Shaping a minibinder against a bacterial glutathione peroxidase

The target is a bacterial glutathione peroxidase, from a family of enzymes that reduce peroxides. Its site is made of loops, which present exposed leucines and a tryptophan among threonines, charged side chains and free backbone groups. The binder is a helical protein of 82 residues. All structures and outcomes here are computational predictions, with no binding measured at the bench.

Target sequence: MSIYEIIVQKQDGTDQSMSDFQGQVLLVVNTAPGCGLAPQYKELQELYDIYKDKGFVVLDFPCNQFLNQAPGSDEEINQTCSLTYGTSFPRFAKIEVNGAGASPLYRYLKKEKSTLLGGRIEWNFTKFLVDRQGRVVKRYLPTTSPLKLKEDIELYLEK

Starting binder sequence: SVEELFEGFDEEEAFYLVIVAAMMFLPPDKLEIISDMLEEVQERYAEDPDDPEVREEKVEIFRFIVRELGPEKLRKYLRQFQ

Predicted complex (target, then binder):
Amino acid sequence: MSIYEIIVQKQDGTDQSMSDFQGQVLLVVNTAPGCGLAPQYKELQELYDIYKDKGFVVLDFPCNQFLNQAPGSDEEINQTCSLTYGTSFPRFAKIEVNGAGASPLYRYLKKEKSTLLGGRIEWNFTKFLVDRQGRVVKRYLPTTSPLKLKEDIELYLEK
Amino acid sequence: SVEELFEGFDEEEAFYLVIVAAMMFLPPDKLEIISDMLEEVQERYAEDPDDPEVREEKVEIFRFIVRELGPEKLRKYLRQFQ
Repeated sequence: MSIYEIIVQKQDGTDQSMSDFQGQVLLVVNTAPGCGLAPQYKELQELYDIYKDKGFVVLDFPCNQFLNQAPGSDEEINQTCSLTYGTSFPRFAKIEVNGAGASPLYRYLKKEKSTLLGGRIEWNFTKFLVDRQGRVVKRYLPTTSPLKLKEDIELYLEK
Repeated sequence: SVEELFEGFDEEEAFYLVIVAAMMFLPPDKLEIISDMLEEVQERYAEDPDDPEVREEKVEIFRFIVRELGPEKLRKYLRQFQ
């Protein structure tokens, strides 16, 4: 299975194929605006601003599974992320990332890359880097600052 | 003891659960220390998942978190998985 065969849901309820991102380097992140790690939204936006014109995109998947830190509707989440954290990268409908109801995208990502902690998503702001051919090339712990990913992003943009 | 707290869990499950507990309960300054330790171990793991130093370093991180949370909070947290 290729990541480009996977369908995700936009916040307006419509489907979007991951094939729409073919040829781009992707940073896929499960997020929560109520989390103590929420300052990472600003770092993610900085990465997006630096690299978006070079074929990089951040894909934001809100998730409420870790201490209910992304409550409310997709619209309320979008308003918070846009107004409080100034984010402009693509944001999708709220998903689950672990358990029987996990998003097909996250079932795929976890299968492709694990950490020393195993496959399960550890917390808000776990990050997956996907190369221009759709291969999941690296996974980063929730605590890893997004700005530390610059060297890796540049590497995979050059390929 | 630490061993008594984690009776019934294998090593990998115990380590995952203690990291999740750290994310849940520890303040940002302690999480920063854990983040630095985890990044070092993750780099070694990525080079060689079977490196015996990976296990030793995981034990160090595990013990740090157990010490910071304390046995009572951990015991209450862990019971929901037994």

In the starting model, the binder's helix 2 sets Phe15 and Ile19 against target Leu117, and Val20, Met23 and Met24 against target Trp123. On the same helix, Glu13 forms a salt bridge with target Arg120, and Tyr16 hydrogen bonds to the backbone of target Ile121. Helix 3 runs from target Thr143 and Leu141 to Thr115 and Leu116, the last also contacted by binder Lys58 from helix 4. Each step alters the reference, meaning the best design so far, and is compared with it. Substitutions always refer to the binder.

The first step is p.Val20Phe, in helix 2, and by the model it makes binding much less likely. Binder Val20 rests against target Trp123, whereas the phenylalanine variant cannot be placed on the target with confidence. A ring is far bulkier than valine, so a plausible reading is that it does not fit beside the tryptophan. The starting design remains the reference.

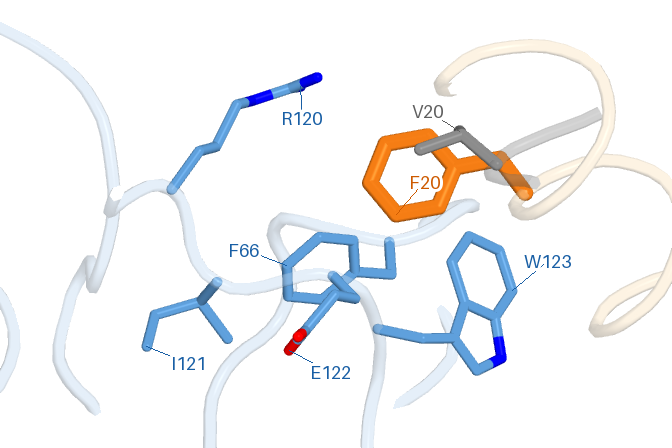
p.Val20Phe near target Phe66, Glu122 and Trp123, with the old side chain in gray, the new one in orange and target residues in blue. Throughout, dashed lines are the polar contacts of just the one model drawn; some don't hold up in repeat predictions, and the text doesn't count them.

Next, p.Gln42Met in helix 3 leaves the prospect of binding essentially unchanged. Binder Gln42 lies against target Thr115 and Leu116 and hydrogen bonds to the Leu116 backbone. Methionine keeps the packing and reaches target Leu141, but gives up that bond. Binder Ser35 also loses its bond to the target Thr143 backbone, and binder Tyr45 its contact with Thr115. The gains and losses seem to cancel, and glutamine stays.

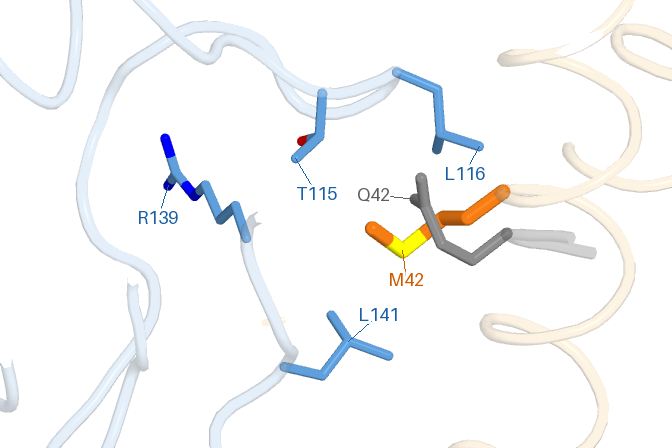
p.Gln42Met with target Thr115, Leu116 and Leu141.

With p.Met23Phe in helix 2 and p.Glu56Arg in helix 4, the design is more likely to bind, by the model. Binder Met23 contacts target Trp123 and Thr143, and phenylalanine adds Pro142. A flat, rigid ring is a natural partner for tryptophan and proline. Position 56 has no lasting contact with either side chain, which makes the ring the easier explanation, although the charge reversal is not tested separately. Both substitutions enter the reference.

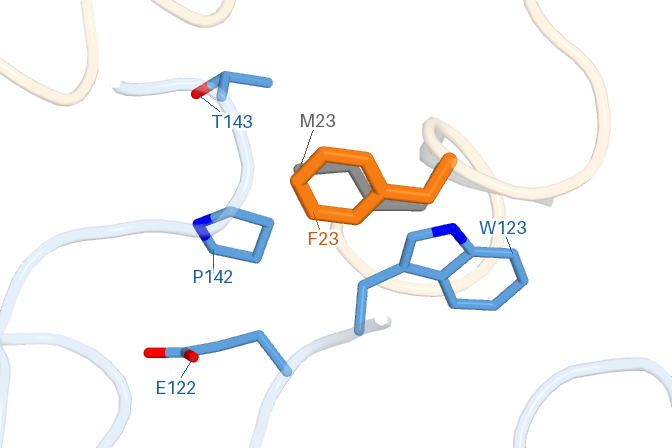
p.Met23Phe with target Trp123, Pro142 and Thr143.

The substitution p.Val20Ala is expected to hurt severely. Where binder Val20 meets target Trp123, alanine offers only a methyl group, and the model finds no reliable arrangement of the complex. Since both a larger and a smaller side chain fare badly, this position probably requires a close match in size. Valine is kept.

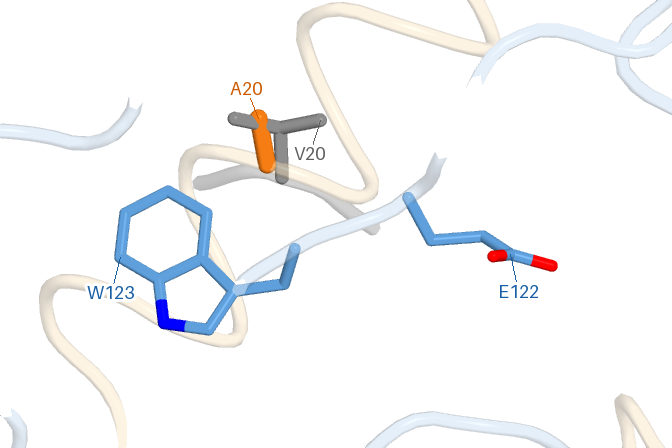
p.Val20Ala beside target Glu122 and Trp123.

Pairing p.Leu38Thr with p.Glu43Tyr, both in helix 3, lowers the predicted chance of binding. In this reference, binder Leu38 only grazes target Leu116 and Leu141, as does the threonine, and position 43 makes no consistent contact before or after. Binder Tyr45 even gains a hydrogen bond to the target Thr115 backbone. The contacts do not explain the decline, though a polar side chain may be a poor neighbour for leucines. Neither change is adopted.

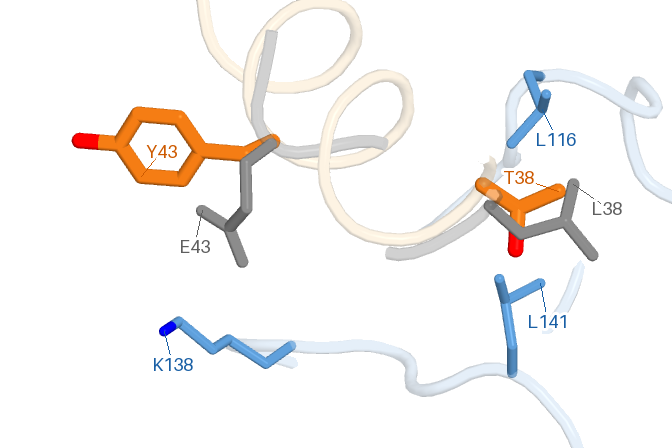
p.Leu38Thr and p.Glu43Tyr with target Leu116, Lys138 and Leu141.

The combination of p.Phe23Trp and p.Leu38Ile is also expected to hurt. Tryptophan keeps the phenylalanine's contacts and extends to target Glu122, while isoleucine settles against target Leu141. Elsewhere, however, binder Glu13 loses its salt bridge to Arg120, binder Ser35 its packing against Thr143, and binder Gln42 its bond to the Leu116 backbone. Losses across both helices suggest that the binder sits a little differently, and either substitution could be responsible. The reference stands.

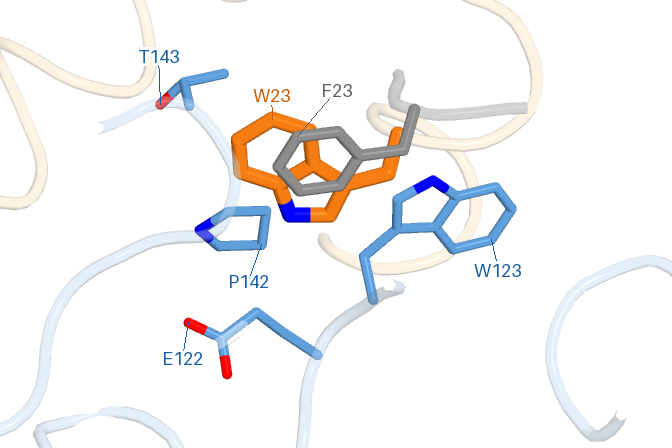
p.Phe23Trp with target Glu122, Trp123, Pro142 and Thr143.

A design carrying p.Glu13Pro and p.Leu38Val is less likely to bind, by the model. Proline removes the salt bridge from binder position 13 to target Arg120 and, lacking a backbone amide hydrogen, may also disturb helix 2. Valine contacts target Leu141, while binder Tyr45 slips off target Thr115. Their separate effects are unknown, and the pair is set aside.

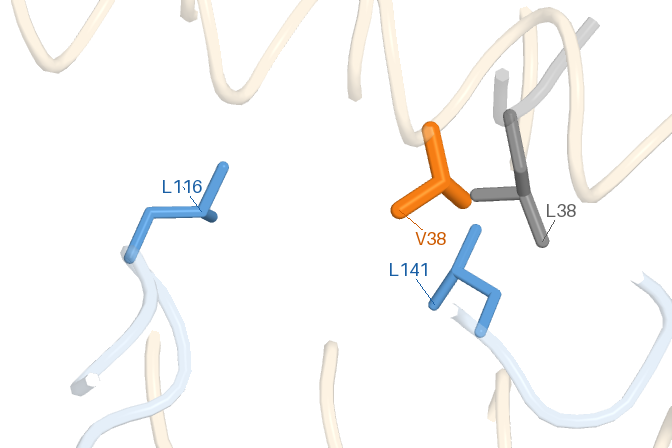
p.Leu38Val with target Leu116 and Leu141.

On its own, p.Ser35His in helix 3 is expected to help. Binder Ser35 contacts target Thr143 and hydrogen bonds to it. Histidine does both and also lies against target Thr144. Its ring presumably covers more of this threonine-bearing loop while still supplying a polar partner. This becomes the reference, in whose model binder Phe23 also reaches target Glu122, binder Tyr16 bonds to target Asn98, and binder Leu38 and Glu39 rest on target Leu141.

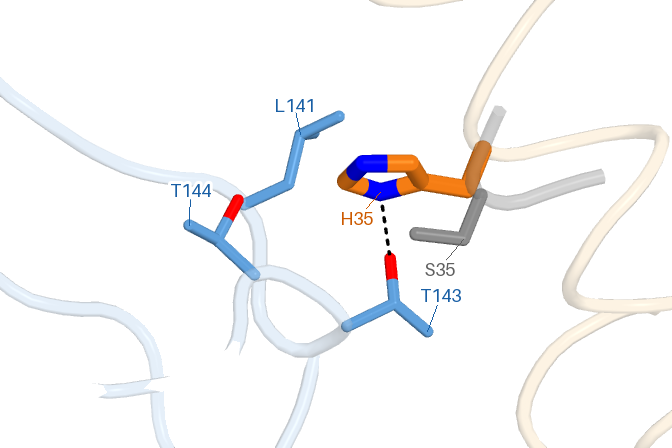
p.Ser35His with target Leu141, Thr143 and Thr144.

Together, p.Val20Tyr and p.Tyr45Phe make predicted binding far less likely. The new tyrosine touches target Phe66 as well as Trp123, but binder Tyr16 loses its hydrogen bond to the target Ile121 backbone. At binder position 45, phenylalanine preserves the packing against target Thr115 and Leu116. Given the earlier result with a ring at position 20, crowding there is the likelier cause, though this step cannot isolate it. Both are discarded.

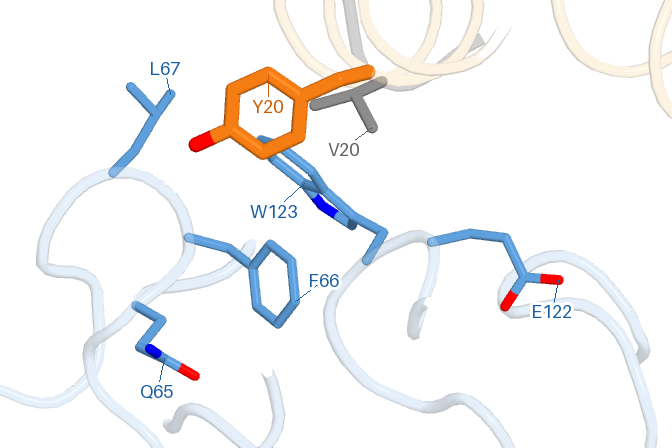
p.Val20Tyr with target Phe66, Leu67 and Trp123.

The next step combines p.Phe23Trp with p.Leu38Phe and is expected to do considerable harm. Tryptophan touches the same target residues as binder Phe23, and the ring at position 38 adds target Leu116 and Leu117 to the existing contact with Leu141. No loss of contact accounts for the result. The larger side chains may be hard to accommodate together, and touching more of the target evidently need not improve a prediction. The reference is unchanged.

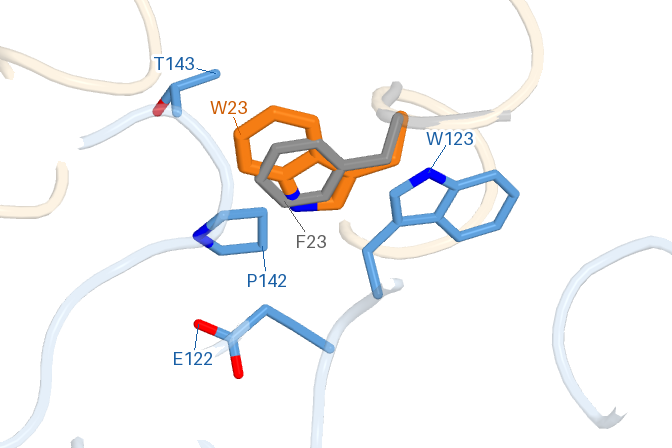
p.Phe23Trp against target Glu122, Trp123, Pro142 and Thr143.

With p.Phe23Glu alone, the modelled likelihood of binding falls sharply. The binder's ring spans target Glu122, Trp123, Pro142 and Thr143, whereas the glutamate variant has no dependable docked position. A carboxylate here would replace nonpolar packing with a charge that is costly to bury, close to the like charge of Glu122. That is probably why the site tolerates it so poorly, and phenylalanine stays.

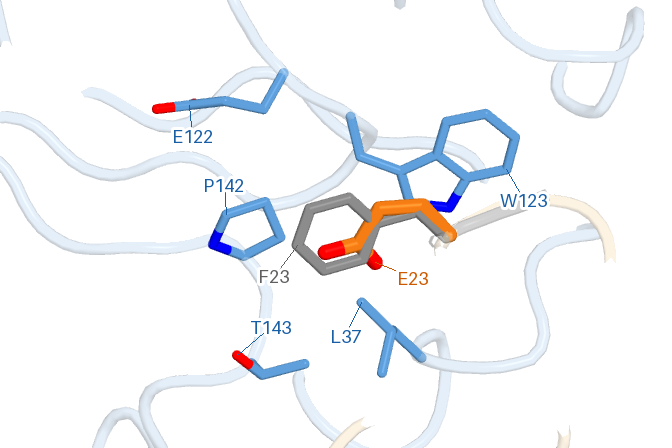
p.Phe23Glu, laid onto the earlier design's pose, with target Glu122, Trp123, Pro142 and Thr143.

The set p.Phe23Val, p.Leu38Lys, p.Gln42Arg and p.Lys58Leu is much less likely to bind, by the model. No convincing complex emerges, so the new contacts cannot be read. In chemical terms, the binder loses its ring beside target Trp123, brings positive charges to target Leu141 and Leu116, and shortens the helix 4 side chain that reaches Leu116. Any of these could contribute, and none is carried forward.

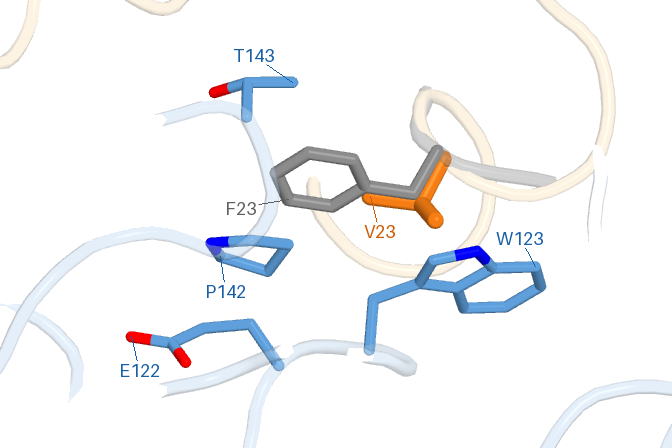
p.Phe23Val, superimposed on the earlier design's pose, with target Trp123, Pro142 and Thr143.

Introducing p.Phe15Arg, p.Tyr16Phe, p.Met24Ile and p.Glu39Asp is expected to hurt badly. Binder Phe15 covers target Leu116 and Leu117, but arginine finds no regular partner. Binder position 16, deprived of its hydroxyl, still lies against target Arg120 but no longer bonds to Asn98 or the Ile121 backbone. Isoleucine keeps the methionine's contacts with target Leu67 and Trp123, while the shorter aspartate only brushes target Leu141 and Thr144. Binder Leu38 gains contact with Leu116 and Leu117. The missing hydrogen bonds are a reasonable suspect, but the blame cannot be apportioned, and the reference holds.

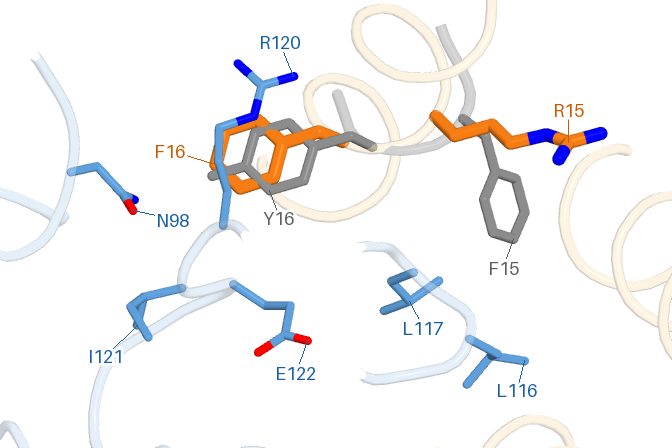
p.Tyr16Phe and p.Phe15Arg with target Asn98, Leu116, Leu117, Arg120 and Ile121.

For p.Phe15Met with p.Phe23Leu, the model gives a far poorer chance of binding. One of the binder's rings lies on target Leu116 and Leu117, the other by target Trp123 and Pro142, and with both replaced the binder's placement becomes uncertain. The replacements are still hydrophobic, which suggests that shape matters at one or both positions. Neither is retained.

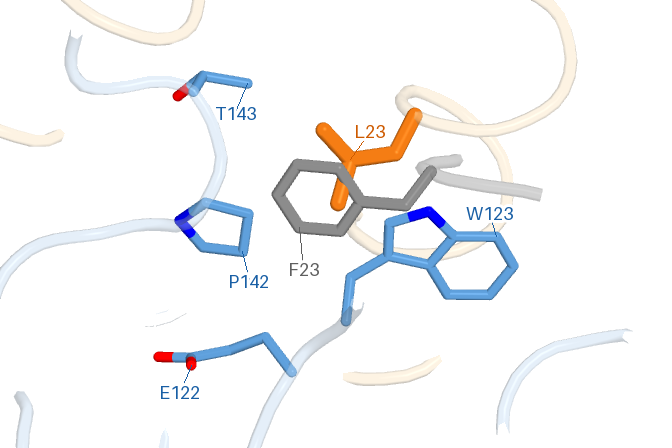
p.Phe23Leu with target Glu122, Trp123, Pro142 and Thr143.

The single substitution p.Val41Gly, in helix 3, makes the design more likely to bind, by the model. Binder Val41 presses against target Leu116. Glycine hardly reaches it, but binder Leu38, a turn away, now does. Glycine is usually unfavorable in a helix, so the gain may come from making room for the target leucine to settle against other side chains. The variant becomes the reference.

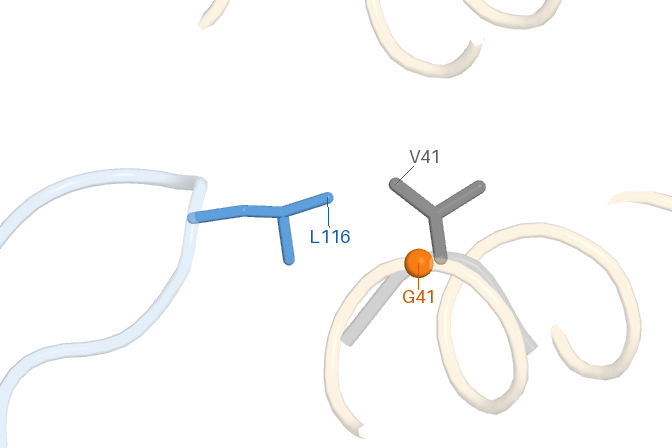
p.Val41Gly beside target Leu116.

Then p.Met24Gln, in helix 2, is expected neither to help nor to hurt. Like binder Met24, the glutamine lies against target Leu67 and Trp123. The two side chains have similar reach, and the position apparently tolerates a polar tip. With nothing gained, methionine remains.

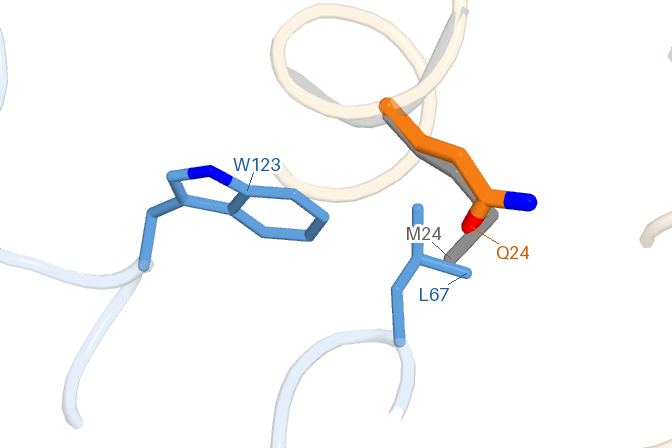
p.Met24Gln with target Leu67 and Trp123.

In helix 4, p.Phe62Arg reduces the predicted likelihood of binding. Neither side chain stays in contact with the target, yet binder Lys58 stops packing against target Leu116 and binder Phe23 loses touch with target Glu122. The effect looks indirect: Phe62 may help hold the binder's helices in register, a job for which a charged side chain is ill suited. The substitution is dropped.

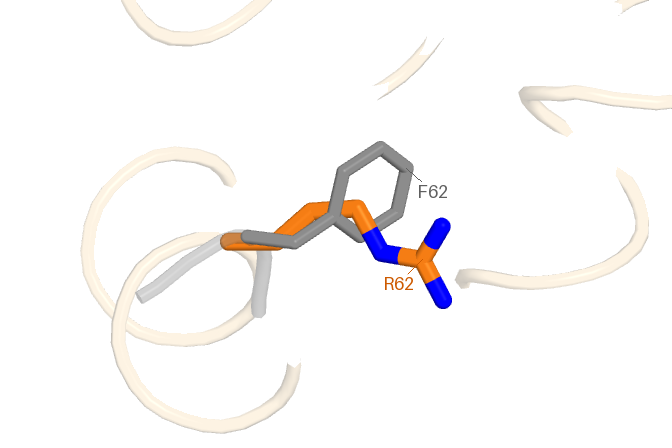
p.Phe62Arg, with no target residue near enough to be drawn.

The group p.Phe15Ser, p.Ile19Val, p.Arg44Val and p.Lys58Arg is expected to help. Serine retains only a glancing contact with target Leu117, where binder Phe15 covered both Leu116 and Leu117. Val19 keeps the isoleucine's contact with Leu117, and position 44 stays clear of the target. Arg58, like the lysine in this reference, packs against Leu116 and hydrogen bonds to its backbone. Binder Glu12 and Tyr16 now close on Leu117, and Tyr16 also packs against target Ile121. In exchange, binder Glu13 loses its salt bridge, binder Phe23 its contact with Glu122, and binder Leu38 its contact with Leu116. Smaller side chains may let helix 2 repack around Leu117, but no single substitution can take the credit. All are carried forward.

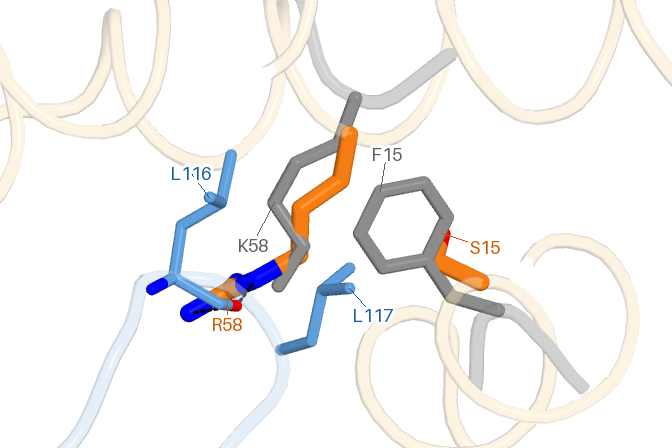
p.Lys58Arg and p.Phe15Ser with target Leu116 and Leu117.

This last design is the best of the run. It has a confidently modelled interface and is predicted to be far more likely to bind than the starting design. It carries p.Phe15Ser, p.Ile19Val, p.Met23Phe, p.Ser35His, p.Val41Gly, p.Arg44Val, p.Glu56Arg and p.Lys58Arg.

Final binder sequence: SVEELFEGFDEEEASYLVVVAAFMFLPPDKLEIIHDMLEEGQEVYAEDPDDPEVRRERVEIFRFIVRELGPEKLRKYLRQFQ

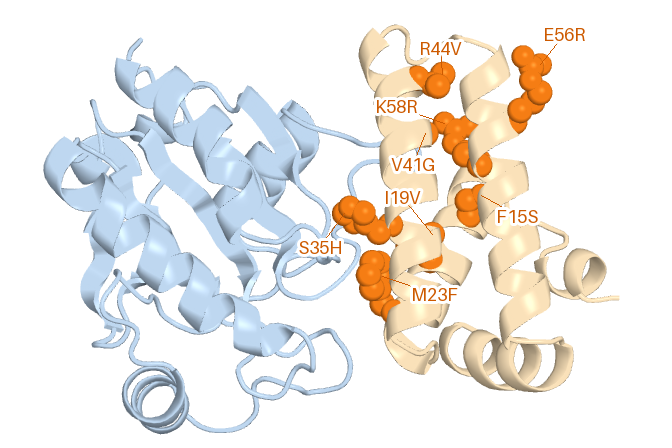
The whole final complex, with the target in pale blue, the binder in pale orange and the side chains that differ from the start as orange spheres.

Around target Trp123, the predictions favor a closely fitted nonpolar surface: valine at binder position 20 and phenylalanine at 23, with either methionine or glutamine at 24. At the target's Thr143 and Thr144, they favor histidine at binder position 35, which both packs and hydrogen bonds. Around target Leu116 and Leu117, they seem to favor room, with glycine at binder position 41 and, on the evidence of a combined step only, serine at 15 and valine at 19. Binder Leu38 and Tyr45 supply packing nearby. Binder Tyr16, Gln42 and Arg58 hydrogen bond to the backbone of that target loop, although methionine does about as well at 42, and the best design manages without the salt bridge to target Arg120.

The predictions argue against a ring or an alanine at binder position 20, an acid at 23, and arginine in place of Phe62. Tryptophan or a smaller aliphatic residue at 23, replacements for Leu38, and loss of the Tyr16 hydroxyl also warrant caution, though each appears only alongside other substitutions. In these models, the target rewards side chains that fit its loops more reliably than side chains that simply touch more of them.